Scientist: The binder covers a patch of helices and loops on an IS630 family transposase from Sphaerochaeta, possibly a single domain of the protein. What is that surface like?

The target sequence is: MPDVAERMECTAEQLEALTKFANSRKFEKRLVDGTRMILGCAQGRRIKDIAKNLGVLPNAVIKWRERFKAYGMDGLYDELRPGSF

The starting minibinder, 93 residues long, is: MNKKKLLKFIKKLAKKVYKYTGDKKMAAEFLEDMKENMPIFSAGRSTLKIMLRAHFDALLEAAKGDKKKRKKYKKLIKKMKKEAEDFLKEMAQ

Co-folded model of the target and the binder:
Amino acid sequence: MPDVAERMECTAEQLEALTKFANSRKFEKRLVDGTRMILGCAQGRRIKDIAKNLGVLPNAVIKWRERFKAYGMDGLYDELRPGSF
Amino acid sequence: MNKKKLLKFIKKLAKKVYKYTGDKKMAAEFLEDMKENMPIFSAGRSTLKIMLRAHFDALLEAAKGDKKKRKKYKKLIKKMKKEAEDFLKEMAQ
Repeated sequence: MPDVAERMECTAEQLEALTKFANSRKFEKRLVDGTRMILGCAQGRRIKDIAKNLGVLPNAVIKWRERFKAYGMDGLYDELRPGSF
Repeated sequence: MNKKKLLKFIKKLAKKVYKYTGDKKMAAEFLEDMKENMPIFSAGRSTLKIMLRAHFDALLEAAKGDKKKRKKYKKLIKKMKKEAEDFLKEMAQ
């Protein structure tokens, strides 16, 4: 079995949106961190390396990855809520 | 996504920003940012909501410490949310 993390699939539009959110200072830290975790997964980086690079727990990376796999961009939005839109 | 309808929607929102803020620069910055990001709104319907949420936060920050501005900008935000919900409903058909 390969030693590297499974590469997560993203559409070109999703990658562009994630890159915009990750690189802009106008977005909440929670969104920026979450999108950077997802981008690391899309790039095939190992969970432990993503976590170390961002200063988060590996379980956080897994949680964001699984939400994005299940819900796409809607998974990111749901993590931002304490309120509705 | 229908680019003509999306651009019309973005322009309509920018006009409301100017109407409520009286700030031509703020309205132009909103319009320019939303236009620049039109391609990503196809990534998922929530992408538009994420972008608008950031602009709503910026509006409220701009009104910080000014009770009259905060009340007026909250009213603007409420109208922009309704318009966005209607637009997304239309695009879902």

Colleague: The target offers a hydrophobic center around Phe21, Phe27 and Tyr77, with Phe85 at its C-terminus and charged residues such as Lys20, Lys26, Glu28 and Asp74 around the rim. The binder meets it with helices 2, 3 and 4. Every structure and outcome here is a prediction, with no measured affinity behind it.

Scientist: Each step is compared with the parent, the best design so far. What does R53T/F56M do in helix 3?

Colleague: Predicted affinity increases, and this becomes the parent. Arg53 has a salt bridge to target Glu28 and a hydrogen bond to the Leu80 backbone, whereas Thr53 only grazes the target. Met56 replaces the phenylalanine against target Phe85, and binder Ile50 gains target Leu76. Flexible methionine may fit better, but the substitutions arrive together.

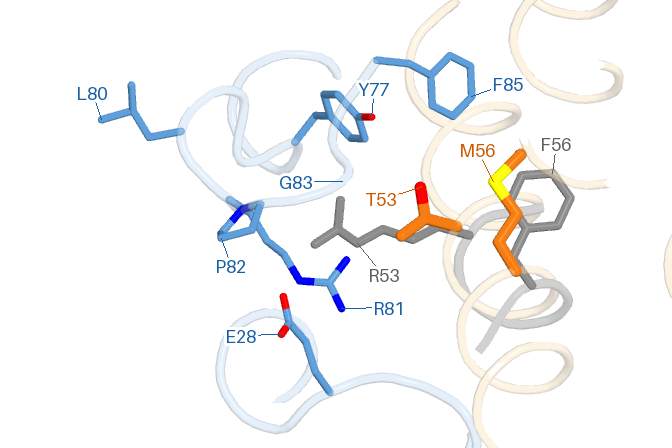
R53T/F56M near target Glu28, Leu80 and Phe85, with old side chains gray, new ones orange and target residues blue. In every panel, a dashed line is a polar contact in that particular model; the description keeps to bonds found in a majority of the models.

Scientist: What about D33E/K49Q/T53S/A84L?

Colleague: Computed binding goes down sharply, and no reliable complex emerges. In the parent, Asp33 pairs with target Lys26, while Lys49 and Ala84 lie against target Phe85. Any of these could be disturbed.

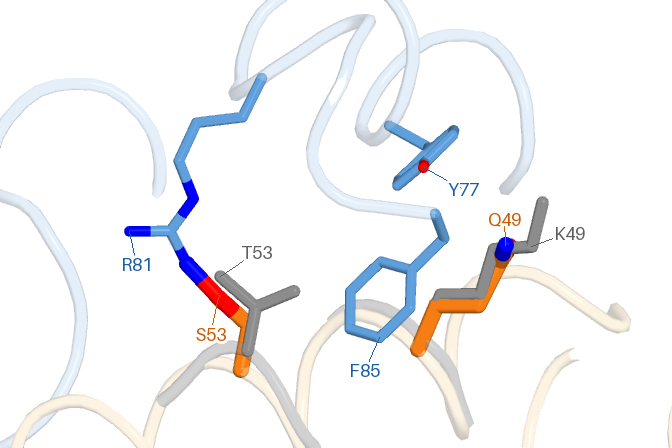
K49Q/T53S with target Tyr77, Arg81 and Phe85.

Scientist: And K49I/T53W?

Colleague: It is a far poorer predicted binder, with an uncertain placement. Isoleucine cannot make Lys49's hydrogen bond to the target Phe85 backbone, and tryptophan may crowd the space Thr53 leaves open.

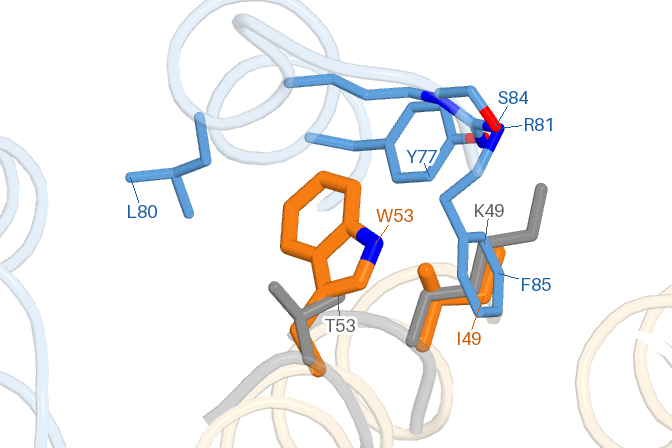
K49I/T53W with target Tyr77, Leu80, Arg81 and Phe85.

Scientist: How does S46N fare, at the start of helix 3?

Colleague: Predicted affinity decreases steeply, leaving no dependable pose. Ser46 hydrogen-bonds to target Asp74 through both side chain and backbone. Asparagine is also polar, but its longer amide probably cannot fit that close arrangement.

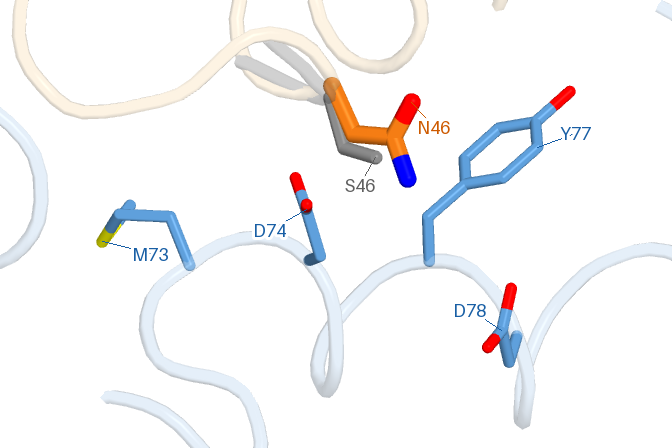
S46N with target Met73, Asp74 and Tyr77.

Scientist: What happens with D33K/A43H/G44Y/E85T?

Colleague: The predicted effect is strongly negative, and the model cannot settle on a complex. Lys33 would put a positive charge by target Lys26. Large rings replace Ala43, against target Glu13 and Gln14, and loop residue Gly44, near target Met73. Binder Glu85, which touches target Phe85, changes too. Repulsion and crowding are both plausible.

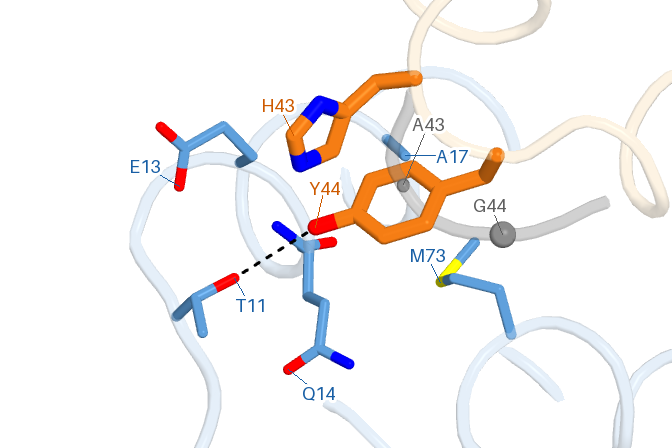
A43H/G44Y with target Glu13, Gln14 and Met73.

Scientist: Take D57W, in helix 3.

Colleague: Computed binding goes down. In this parent, Asp57 forms a salt bridge with target Arg81. Tryptophan gives that up and merely brushes target Pro82 and Gly83, apparently burying too little to compensate.

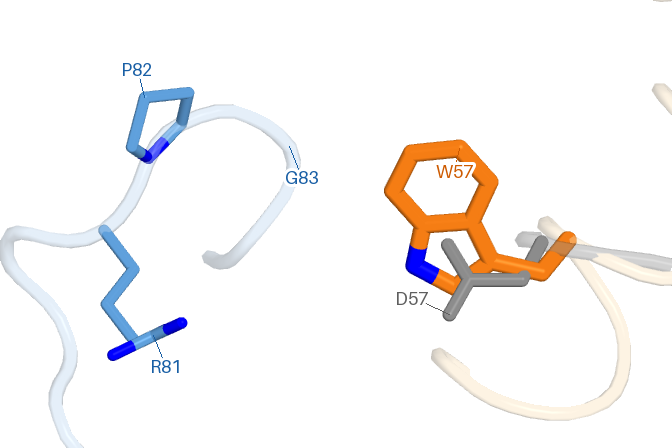
D57W with target Arg81, Pro82 and Gly83.

Scientist: And T47V, in the same helix?

Colleague: This is a better predicted binder and takes over as parent. Thr47 rests on target Phe21, whereas Val47 rests on target Met73. Swapping a hydroxyl for a methyl at nearly the same size probably suits these nonpolar neighbors, even though binder Met51 loses contact with target Phe21.

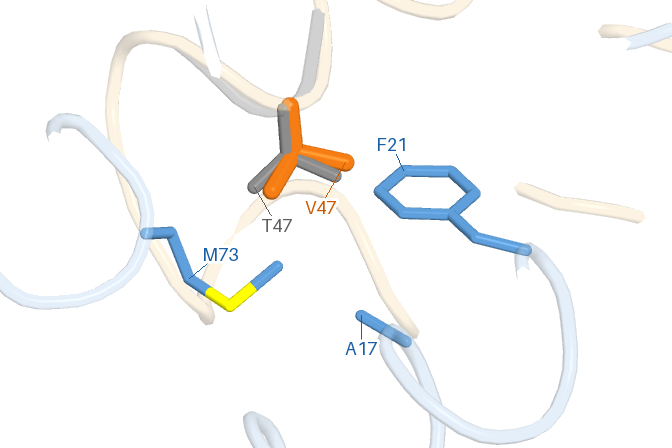
T47V with target Ala17, Phe21 and Met73.

Scientist: What does restoring arginine with T53R do?

Colleague: Predicted affinity is essentially unchanged, so the parent stays. Arg53 regains target Glu28 and Leu80 and hydrogen-bonds to the target's C-terminal backbone. However, binder Asp57 loses its salt bridge and Lys49 its hydrogen bond, so the gains and losses may cancel. This also hints that Met56 mattered more than Thr53 earlier.

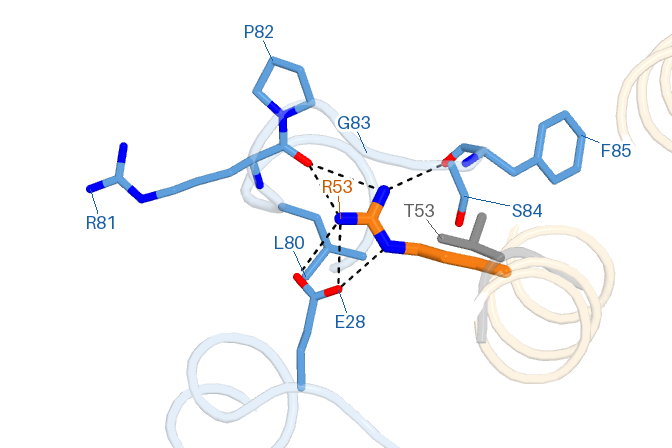
T53R with target Glu28, Leu80, Arg81 and Phe85.

Scientist: And K49L/T53R?

Colleague: The predicted effect is negative. Arg53 again reaches target Glu28. Leu49 keeps the packing on target Tyr77 and Phe85 but cannot hydrogen-bond, and binder Lys81 and Ala84 lose contacts with the target's tail. Since T53R alone is neutral, leucine is the likelier cause.

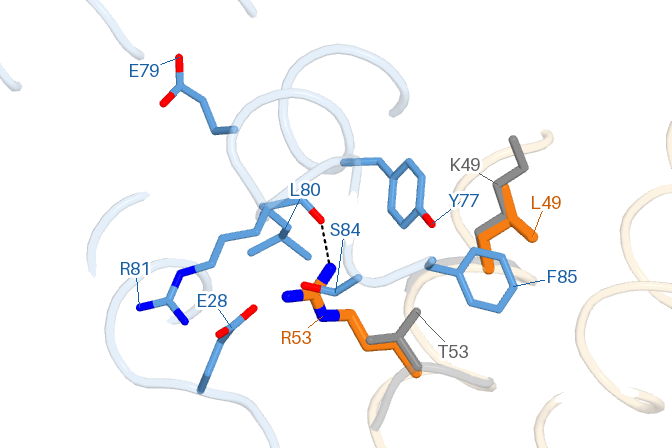
K49L/T53R with target Glu28, Tyr77, Arg81 and Phe85.

Scientist: How about M51Y/T53R?

Colleague: Computed binding stays about level, and the parent is retained. Tyr51 spans target Phe21 and Phe27, where Met51 reaches only Phe27. Here Arg53 hydrogen-bonds to target Tyr77 but sits near the like charge of target Arg81, which may offset the added aromatic packing.

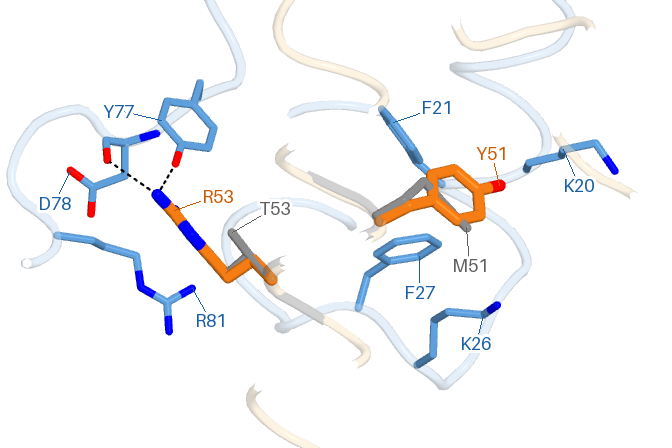
M51Y/T53R with target Phe21, Phe27, Tyr77 and Arg81.

Scientist: What comes of T53R/D57L?

Colleague: The predicted effect is neutral, so it is not carried forward. Arg53 pairs with target Glu28, while Leu57 trades the salt bridge to target Arg81 for contact with target Glu28 and Phe85. It looks like an even exchange.

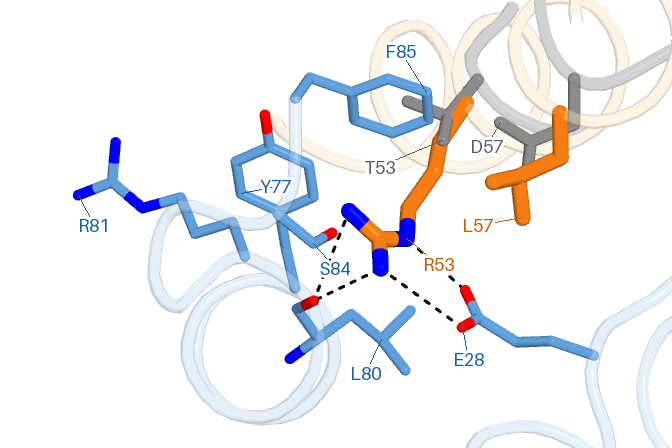
T53R/D57L with target Glu28, Leu80, Arg81 and Phe85.

Scientist: And L7K, in helix 1?

Colleague: Predicted affinity holds steady, and the parent stands. Neither leucine nor lysine makes lasting contact with the target from here, though a few contacts shift elsewhere.

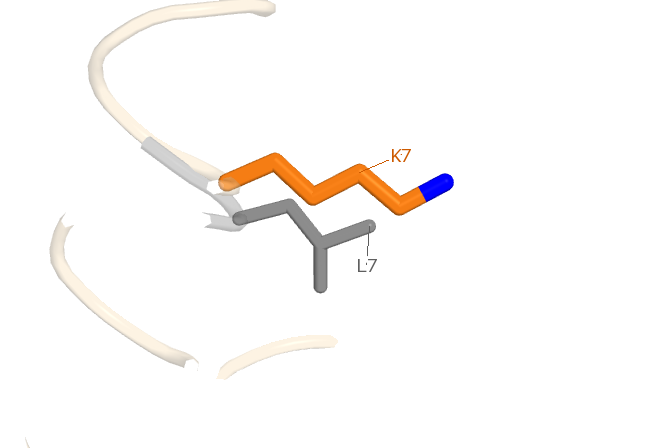
L7K, with no target residue near enough to draw.

Scientist: What about D57L by itself?

Colleague: It is a poorer predicted binder. The salt bridge to target Arg81 goes, and Leu57 touches only target Glu28, an unpromising partner for a hydrocarbon. Binder Lys49 and Lys81 also lose their hydrogen bonds to the target's tail. Leucine here seems to need Arg53 alongside it.

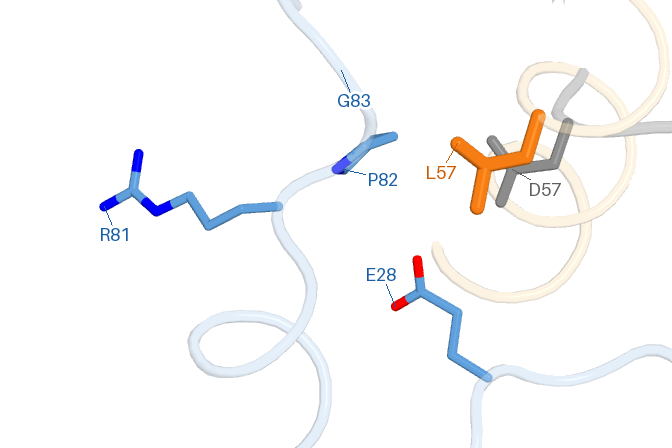
D57L with target Glu28, Arg81 and Gly83.

Scientist: How does A43I/K49E/L52R/K81L turn out?

Colleague: Computed binding goes far down, with no trustworthy pose. Ile43 adds bulk by target Glu13 and Gln14. Around target Phe85, two binder lysines vanish, one replaced by an acid, and nonpolar Leu52 becomes charged. Their effects cannot be separated.

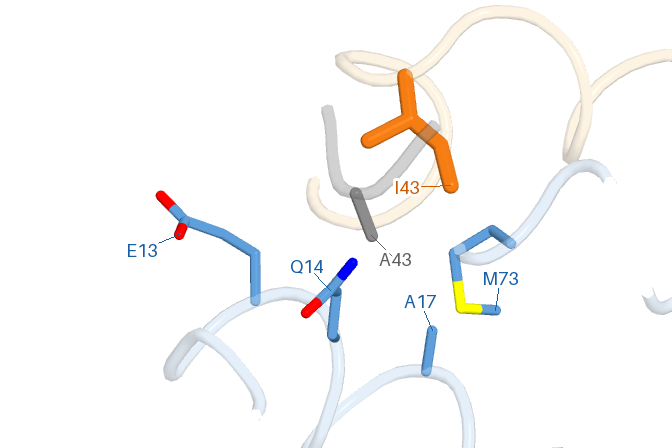
A43I, with the variant laid onto the earlier design's pose, beside target Glu13, Gln14 and Met73.

Scientist: And D33E/K81F?

Colleague: Predicted affinity decreases greatly. Glu33 preserves the salt bridge to target Lys26. In helix 4, Phe81 gives up the lysine's hydrogen bond to the target Gly83 backbone and moves onto target Tyr77 and Pro82. Binder Lys49 loses target Phe85, and Asp57 its salt bridge. That disruption points toward K81F, though it is not tested alone.

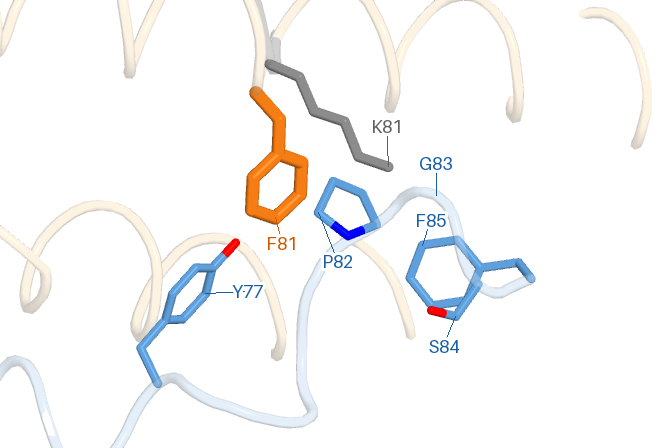
K81F with target Tyr77, Pro82, Gly83 and Phe85.

Scientist: What does L13V/M51Y/T53R/D57L give?

Colleague: The predicted effect is positive, making this the new parent. Tyr51 covers target Phe21 and Phe27, and binder Val47 now reaches Phe21 too. Arg53 pairs with target Glu28 and hydrogen-bonds to Ser84, while Leu57 leaves target Arg81 for Phe85. The helix 3 substitutions are neutral in the earlier pairs, so they may work cooperatively. Val13, in helix 1, has no steady target contact, but an indirect contribution remains possible.

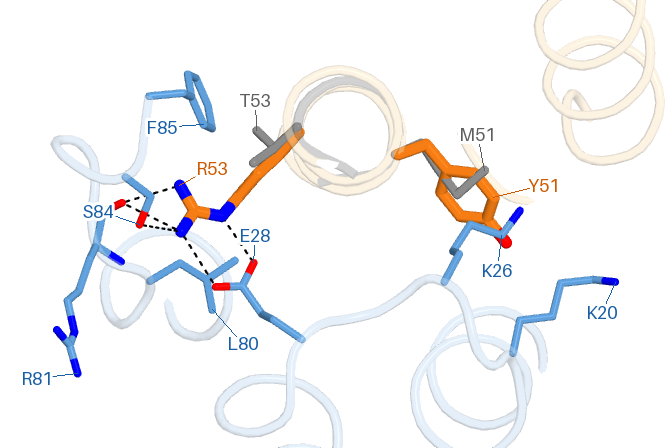
M51Y/T53R with target Lys26, Glu28, Ser84 and Phe85.

Scientist: What about S42T/A43S/G44A/I50L?

Colleague: This is a much poorer predicted binder, without a credible placement. Ser42 hydrogen-bonds to target Glu13, Ala43 and Gly44 form a compact turn, and Ile50 sits among target Phe21, Phe27 and Tyr77. The substitutions look conservative, but together they may spoil a close fit.

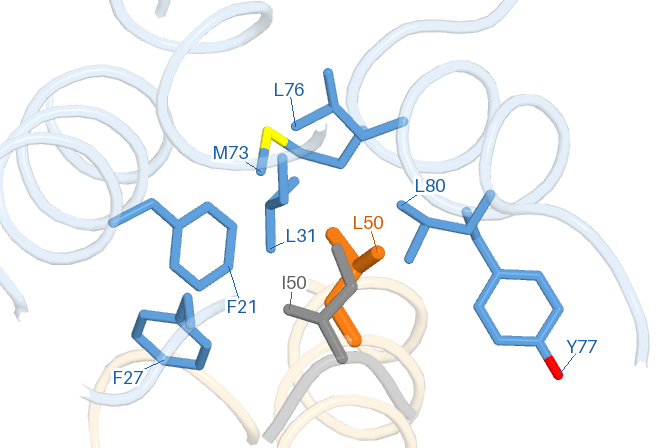
I50L with target Phe21, Phe27, Leu31 and Tyr77.

Scientist: And Y51L?

Colleague: Computed binding goes down a long way. Leu51 keeps target Phe27 but loses Phe21, and binder Val47, Ile50 and Ala54 each lose a contact nearby. The broad ring seems to support this whole cluster in the current parent, although methionine serves in earlier ones.

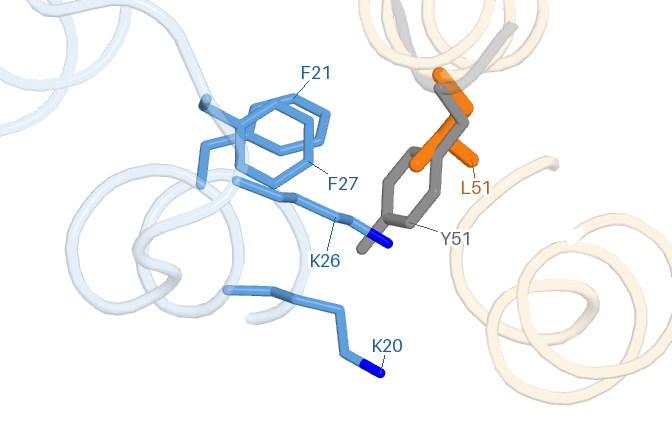
Y51L with target Lys20, Phe21, Lys26 and Phe27.

Scientist: How does K3E/P39H/K49L/Y51I do?

Colleague: Predicted affinity decreases. Glu3 stays off the interface, His39 gains a hydrogen bond to target Glu16, and Leu49 keeps target Tyr77. Ile51 holds target Phe21 but loses Phe27, and the same neighboring contacts disappear as with Leu51. Losing the ring plausibly contributes, though this step does not isolate it.

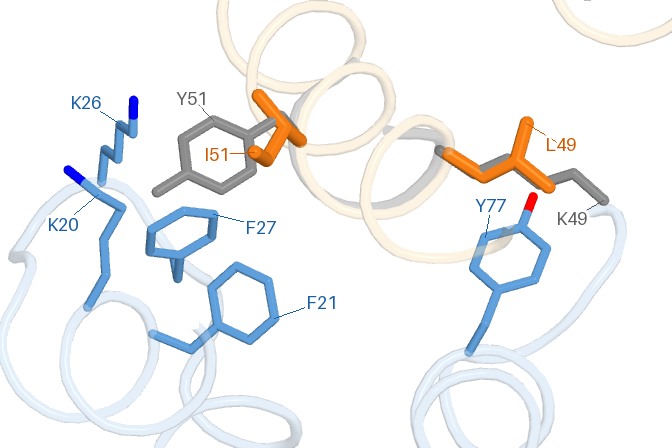
K49L/Y51I with target Phe21, Phe27 and Tyr77.

Scientist: Which design is best overall?

Colleague: The one from the L13V/M51Y/T53R/D57L step. Relative to the start it carries L13V/T47V/M51Y/F56M/D57L, with Arg53 restored. It is a far better predicted binder, with a confidently modelled interface.

Its sequence is: MNKKKLLKFIKKVAKKVYKYTGDKKMAAEFLEDMKENMPIFSAGRSVLKIYLRAHMLALLEAAKGDKKKRKKYKKLIKKMKKEAEDFLKEMAQ

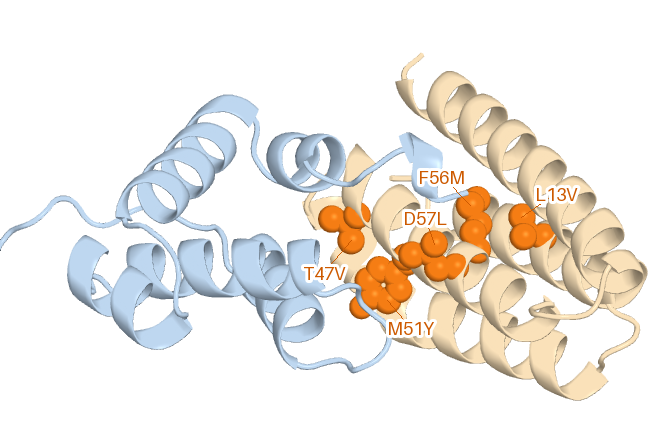
The whole final complex, with the target pale blue, the binder pale orange and side chains that differ from the start as orange spheres.

Scientist: So what does this target want from a binder?

Colleague: The predictions favor a closely fitted hydrophobic face on helix 3. Binder Val47, Ile50 and aromatic Tyr51 cover the patch formed by target Phe21, Phe27, Met73 and Tyr77. Binder Met56, Leu57 and Leu60 surround target Phe85, with Leu57 favored only in a design that also has Arg53 to pair with target Glu28.

At the rim, they favor a small hydrogen-bonding serine at binder position 46 for target Asp74. The best design also keeps Asp33 for target Lys26, Asn37 for target Lys20 and Ser42 for target Glu13.

They argue against asparagine at binder position 46, leucine at 51 and tryptophan at 57. Less certainly, because those substitutions come in groups, they advise against enlarging binder Ala43 and Gly44 or replacing binder Lys49 and Lys81.